# Redesigning a minibinder for ribosomal protein uS8

The target was small ribosomal subunit protein uS8 from Halothermothrix orenii: MNITDPIADMLTRIRNANDTNKDVVNIPASNMKISIARILKEEGYIKDYKVIEKKPQNALRIYLKYSKNGEKVISGLKRISKPGLRVYVKKDEVPKVLGGLGIAVLSTSRGILTDKQARQEGIGGEVLCYVW

The starting design was a 71-residue minibinder: ESEADRARKRYIRGGIRFVQNKLQKVLEAMERVANAPDAGSDFGREQMRRLKVAARKFRERIAELFRELAQ

The two are predicted to dock like this:
């Protein structure tokens, strides 16, 4: 875990919680992480999220999602753009992630969007992560 | 076989079906990536690599569930 990449930390915490069949994972909150959680909920990868007020930093509580048979809904999470190697795409280069299997989460001038939303808006941005 | 044992097997079989559906979607995605104009690019090859890893993981999970079913 690289503490200088808070997004990678979030993805690792979610992955580890999923792999051990936890119902909930708590993560130090930030506006970026909350926006990523919003996308995950909207896309059906998590059940819900809440911001819990606490000091010195709020917590982002994520409610993980499983099939009725206990299988993980999130199959994979991959950090794409990293502090040491940023990855940007132009509006015409926003890719269909994994042949349409999953989503990309992008940081754009209009906020945090999925690859589909970014294509619909006609804008590019920084590719934060893939989810499938 | 007991009612409880039948319920356990139905639960496990449902899990197998769920993961088989995911595997099928991965295989369909692999076909789309292989047939895309950028299949030979660095991007296309990386997408295919990730899909192959996902397919292997789903096959392994399915095998694990079948072993549980046999217990």
């Amino acid at each position: 875990m690289n503490i200088t990449d808070p997004i990678a930390d979030m993805l690792t915490r979610i992955r580890n919680a999923n792999d051990t069949n936890k119902d909930v994972v708590n993560i130090p909150a930030s506006n970026m992480k909350i926006s990523i959680a919003r996308i995950l909920k909207e896309e059906g990868y998590i059940k819900d999220y809440k911001v819990i007020e606490k000091k010195p930093q709020n917590a982002l509580r994520i409610y993980l999602k499983y099939s009725k048979n206990g299988e993980k809904v999130i199959s994979g999470l991959k950090r794409i753009s990293k502090p040491g190697l940023r990855v940007y795409v132009k509006k015409d280069e926003v890719p269909k992630v994994l042949g349409g299997l999953g989503i990309a989460v992008l940081s754009t001038s209009r906020g945090i969007l999925t690859d589909k939303q970014a294509r619909q808006e006609g804008i590019g941005g920084e590719v934060l992560c893939y989810v499938w | 076989e007991s009612e409880a044992d039948r319920a356990r097997k139905r639960y496990i079989r449902g899990g197998i079906r769920f993961v088989q559906n995911k595997l099928q979607k991965v295989l369909e995605a692999m076909e789309r990536v292989a047939n895309a104009p950028d299949a030979g690019s660095d991007f296309g090859r990386e997408q295919m690599r990730r899909l192959k890893v996902a397919a292997r993981k789903f096959r392994e999970r399915i095998a694990e569930l079948f072993r549980e079913l046999a217990q």

The site on the target ran from a polar loop (S67 to I74), across the strand residues S75, K78, Y130 and W132, to a largely hydrophobic loop (P95 to L101). The binder lay against it with two helices.

All structures and outcomes here came from computation, so each verdict reflects a predicted interface score and no affinity was measured. Every design was made from, and compared with, the best one so far, called the parent.

## Y11N/F43W/R50E

Together, Y11N/F43W/R50E were predicted to be harmful, and the starting design remained the parent. On helix 1, N11 kept the hydrogen bond from its own backbone to target N69 but lost tyrosine's bonds to the target backbone. On helix 2, W43 rested on target P95 as phenylalanine had, and E50 formed a salt bridge with target K78. These mixed changes singled out no culprit.

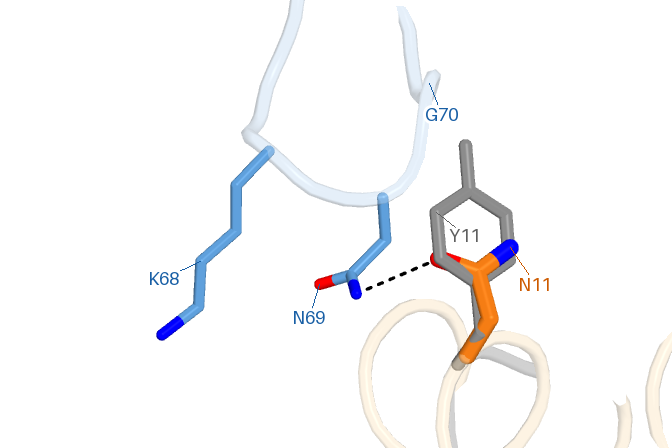
Y11N beside target K68, N69 and G70, with the old side chain gray, the new one orange and the target residues blue. Here and below, any dashes link polar atoms that lie close in one sampled model; the discussion ignores those that don't recur across predictions.

## V33H/Q47S/A54F

The V33H/Q47S/A54F design was far inferior by the score and was dropped. In the parent, Q47 on helix 2 had leaned on target L98 and hydrogen-bonded to its backbone, while V33 and A54 had only grazed the target. The new binder could not be placed reliably, so the cost of shortening residue 47 could not be separated from that of adding two rings.

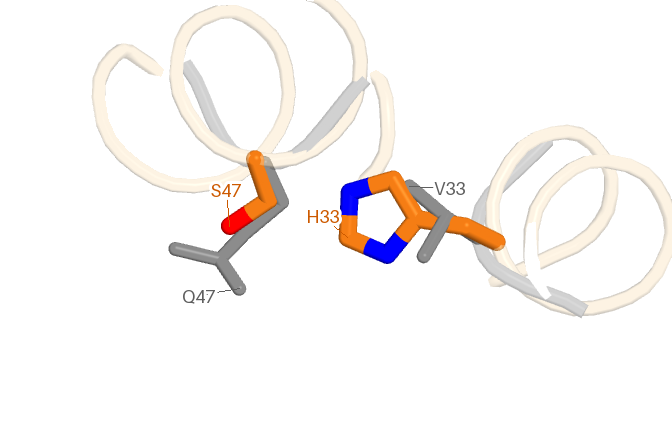
Q47S and V33H, with the old binder laid onto the new pose.

## G14S/V19Q/R32L

By the model, G14S/V19Q/R32L made binding much less likely, and the parent stood. On helix 1, S14 and Q19 gained hydrogen bonds to target N69 and E71, but leucine could not reproduce R32's bond to the backbone of target G99. Binder Y11 also lost its backbone bond to target N69, and binder K22 its bond to target K72. The new polar contacts apparently did not repay those losses.

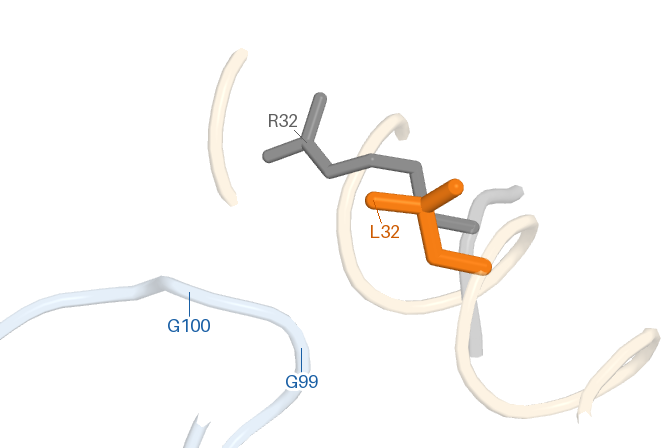
R32L next to target G99 and G100.

## G14E/K25R/Q47N

G14E/K25R/Q47N was predicted to be very harmful and was discarded. E14 and R25 on helix 1 stayed at the margin of the interface. Asparagine, one carbon shorter than glutamine, still touched target L98 from position 47 but no longer bonded to its backbone. The bond from binder Y11's backbone to target N69 also disappeared, so either loop could have been the source of trouble.

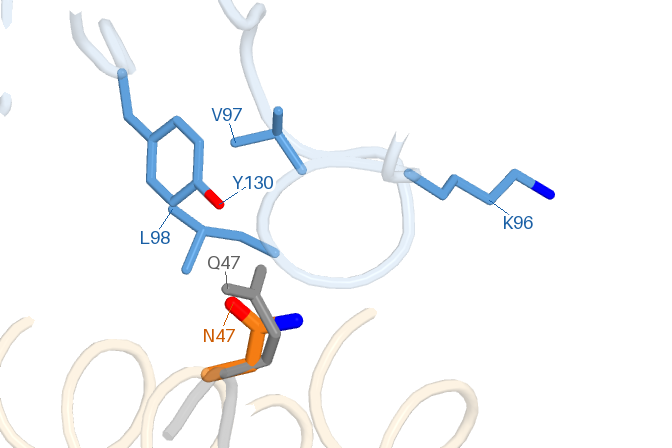
Q47N among target K96, V97, L98 and Y130.

## R50E

On its own, R50E was slightly superior by the score and became the parent. Arginine on helix 2 had held a positive charge close to target K78. Glutamate formed a salt bridge there, and binder E46 gained one with the same lysine. Turning repulsion into attraction probably explained the small gain, and suggested that the first design had suffered from Y11N, F43W or the combination.

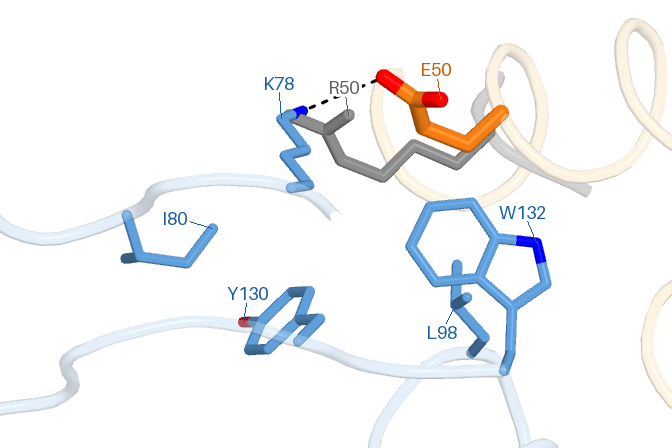
R50E with target K78, I80, L98, Y130 and W132.

## G14N

G14N left the design less likely to bind, by the model, and was not kept. Asparagine on helix 1 made fuller contact with target N69 than glycine had, yet binder Y11 lost its backbone bond to that residue. The serine and glutamate designs had shown the same loss, suggesting that a side chain at position 14 crowded the loop.

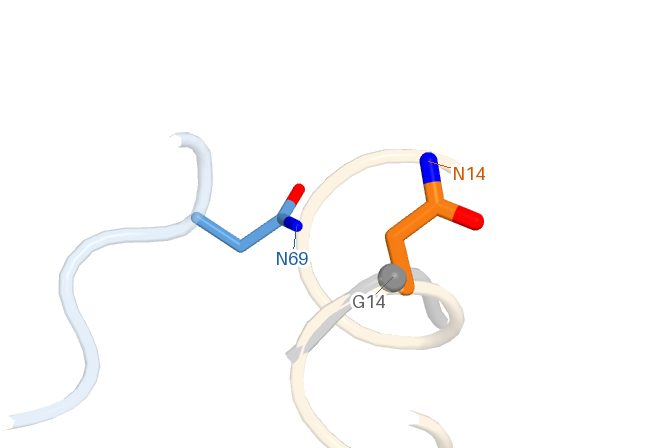
G14N beside target N69.

## G15R/N35R/Q47H

The score rated G15R/N35R/Q47H far inferior, so the parent stayed. On helix 1, G15 had skimmed target N69 and E71, and N35 had made no lasting contact. On helix 2, Q47 had held target L98. A bulky arginine near the polar loop or the loss of glutamine could have hurt, but the model found no dependable arrangement to inspect.

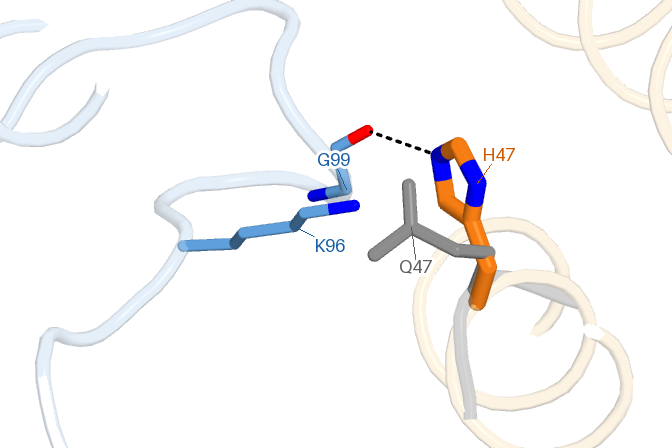
Q47H near target K96 and G99, with the old binder laid onto the new pose.

## L65K

The single substitution L65K was predicted to be very harmful and was rejected. L65 on helix 2 had only brushed target E71, and the variant had no trustworthy placement, so contacts did not explain the result. Leucine may have helped hold the helices together, a job poorly suited to charged lysine.

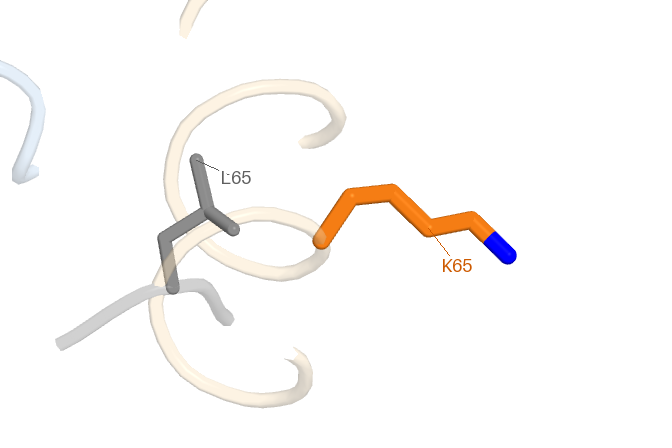
L65K, with the old binder superimposed on the new pose.

## K22Q

K22Q was predicted to be harmless, but offered no gain and was not adopted. Lysine on helix 1 had hydrogen-bonded to target S75 and the backbone of target K72 and V73, whereas glutamine scarcely reached S75. Those bonds looked important in the structure but seemed to add little, perhaps because a charged group pays for shedding water to form them.

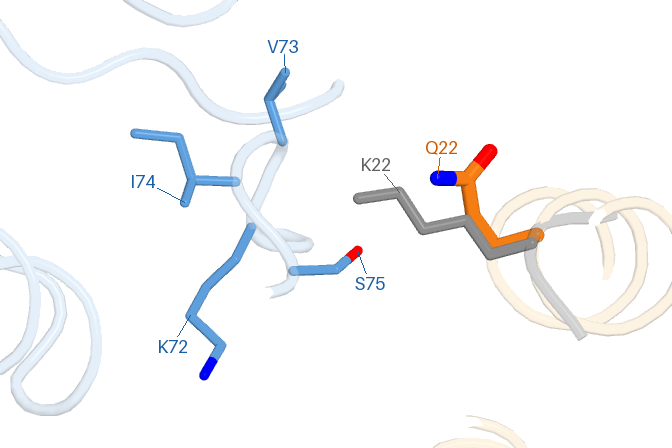
K22Q facing target K72, V73, I74 and S75.

## Y11G/K22T/K25F

With Y11G/K22T/K25F, the design was much less likely to bind, by the model, and was set aside. In the parent's helix 1, Y11 and K22 had engaged the polar loop, and K25 had lightly touched target L101. No reliable complex emerged. Flexible glycine may have loosened the helix, although no substitution could be blamed individually.

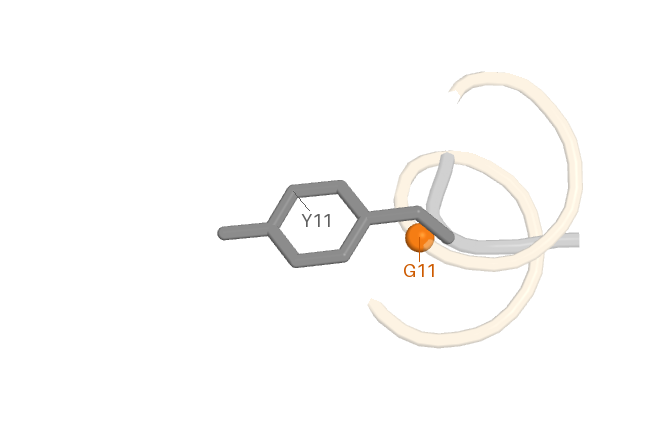
Y11G, with the old binder overlaid on the new pose.

## Y11K/E50Q

Y11K/E50Q was inferior by the score, leaving the parent unchanged. Binder K11 still lay against target N69 but made none of tyrosine's hydrogen bonds. Neutral Q50 touched target K78, L98 and Y130 while giving up the salt bridge. Either loss could have outweighed the added contact.

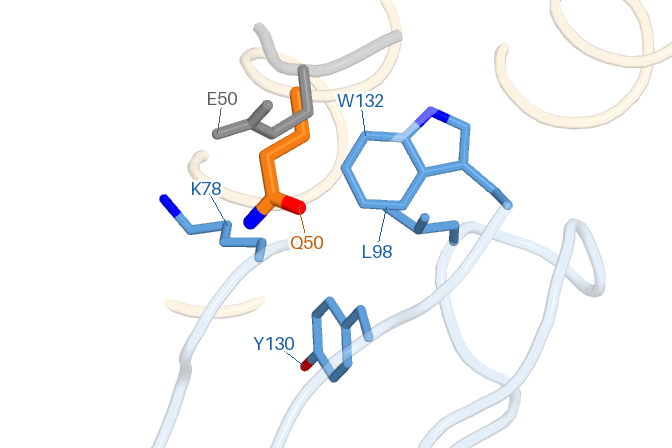
E50Q with target K78, L98, Y130 and W132.

## K22R

K22R came out level with the parent by the score, and lysine stayed. Arginine preserved the hydrogen bonds to target S75 and the V73 backbone but lost the one to K72. Alongside K22Q, this suggested that position 22 accepted long polar side chains, charged or not.

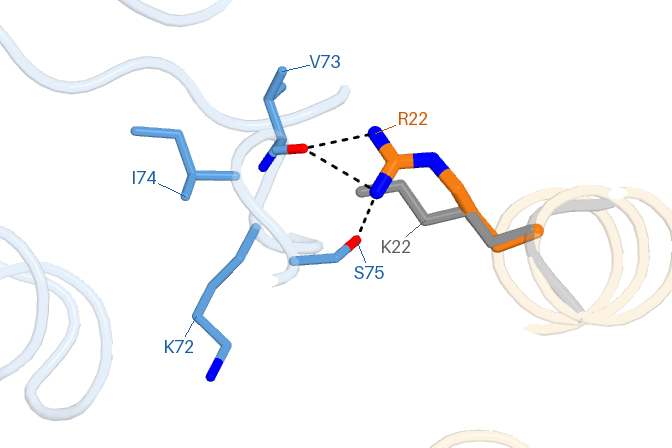
K22R facing target K72, V73, I74 and S75.

## Y11S

The model predicted Y11S to be harmless, though it was not carried forward. Serine gave up tyrosine's side-chain contacts with target N69 and G70 while retaining the bond from its own backbone to N69. The useful part of binder residue 11 therefore appeared to be its main chain.

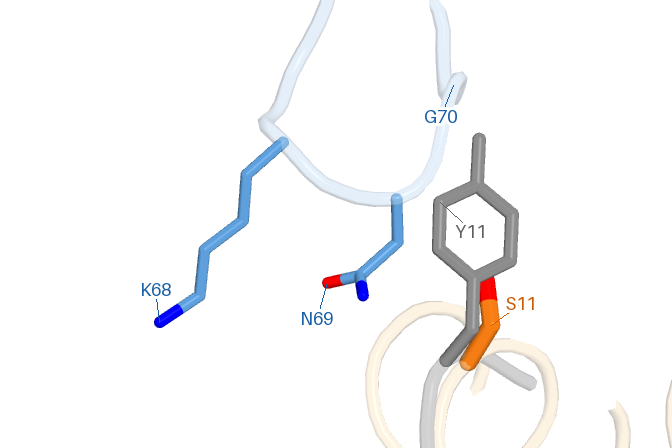
Y11S beside target K68, N69 and G70.

## K57R/E60A

K57R/E60A was predicted to be helpful, and both substitutions joined R50E in the parent. Neither helix 2 position made steady contact with the target before or after, so the contacts offered no explanation. Alanine favors helices, and a more stable binder was one possibility, as was the shift in net charge.

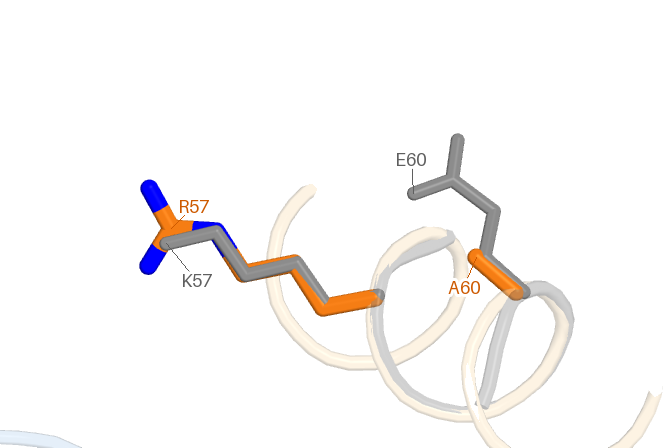
K57R and E60A on the binder.

## Y11N/M30Q/A54L

The Y11N/M30Q/A54L design was more likely to bind, by the model, and became the parent. On helix 2, leucine settled against target W132, which alanine had hardly reached. On helix 1, N11 bonded to target N69 through both backbone and side chain, while residue 30 stayed off the interface. Binder V33 gained contact with target L98, and binder F58 left target S75.

Covering a tryptophan ring with a hydrophobic side chain was a plausible source of the gain, but none of the three substitutions was tested alone.

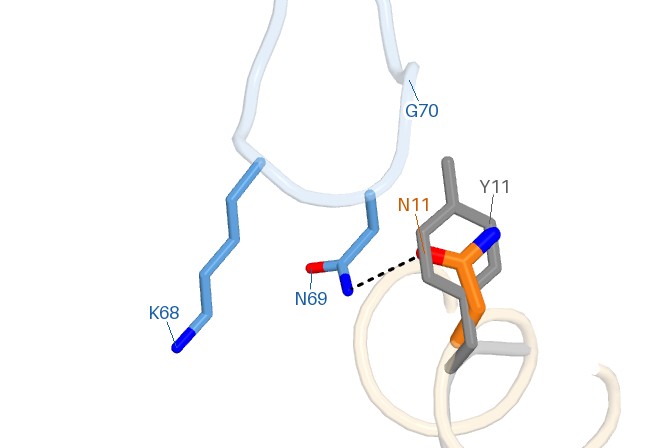
Y11N against target K68, N69 and G70.

## N11Q

N11Q was predicted to be neutral, so asparagine remained. The longer glutamine lost the side-chain hydrogen bond to target N69 but stayed in contact and kept the backbone bond. As with serine, the side chain seemed replaceable while that bond survived.

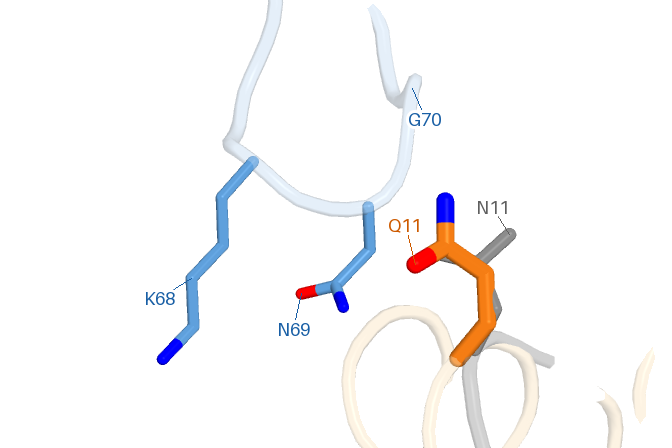
N11Q beside target K68, N69 and G70.

## F18Q

By the score, F18Q was far inferior, and it was discarded. The ring on helix 1 had lain across target S67 and E71. Glutamine instead bonded to the backbone of target N69, and binder N11 lost all its contacts with that residue. Phenylalanine's broad face probably seated the helix against the loop in a way that a flexible amide could not.

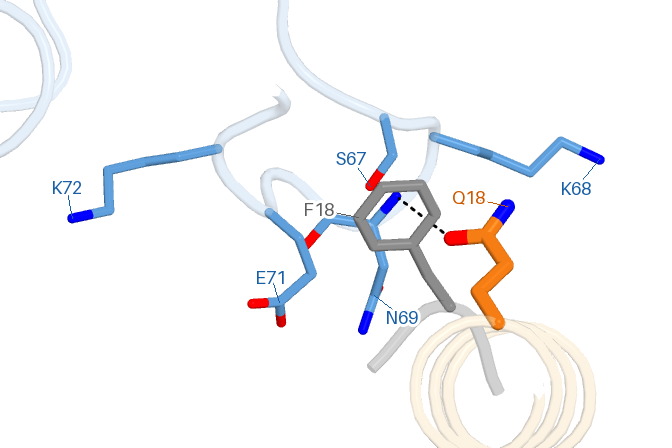
F18Q with target S67, K68, N69, E71 and K72.

## G15T

G15T was predicted to be harmful and was not retained. Where glycine on helix 1 had made only glancing contact, threonine bonded to the backbone of target N69 and pressed against target E71. Binder N11, however, again came away from N69. The added bulk seemed to disturb the fit of the loop, as it had at position 14.

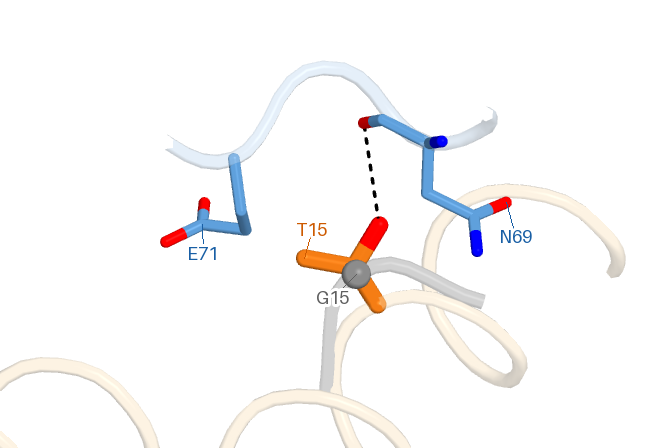
G15T near target N69 and E71.

## The final design

The best design carried Y11N/M30Q/R50E/A54L/K57R/E60A. It was far superior to the start by the score, and its interface was predicted with confidence.

Its sequence was: ESEADRARKRNIRGGIRFVQNKLQKVLEAQERVANAPDAGSDFGREQMRELKVLARRFRARIAELFRELAQ

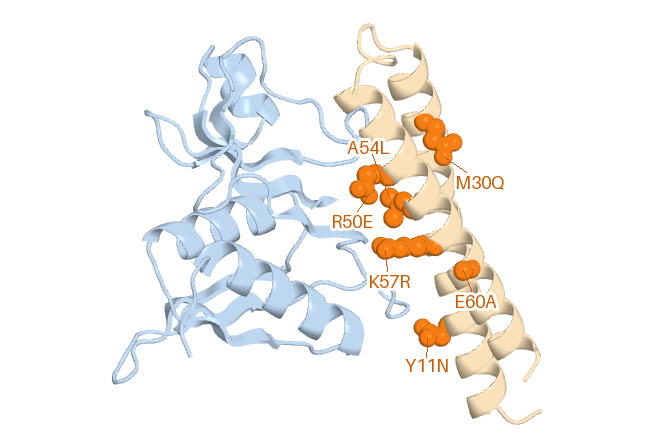
The whole final complex, with the target pale blue, the binder pale orange and the side chains that differ from the start as orange spheres.

## What this target wants from a binder

At the polar loop, the predictions favored an aromatic F18 against target S67 and E71, and a hydrogen bond from the backbone of binder residue 11 to target N69. Tyrosine, serine, asparagine and glutamine all served at 11, and every design that lost this bond fared worse. Glycine was preferred at binder positions 14 and 15.

Over the strands, they slightly favored glutamate over arginine at binder position 50, pairing with target K78 alongside binder E46. Leucine at 54, against target W132, belonged to a helpful combination, as did the noncontacting R57 and A60. Binder position 22 tolerated lysine, arginine or glutamine.

At the hydrophobic loop, the best design placed nonpolar V33 and L51 on target L98 and F43 on target P95, while the long polar side chains of R32 and Q47 reached the target backbone. Every design that replaced R32 or Q47 scored far worse, although always with other substitutions present.

The predictions argued against adding bulk at binder positions 14 and 15, trading the F18 ring for an amide, placing positive charge beside target K78, or putting lysine at binder position 65. New hydrogen bonds did not rescue designs that lost the backbone bond to target N69.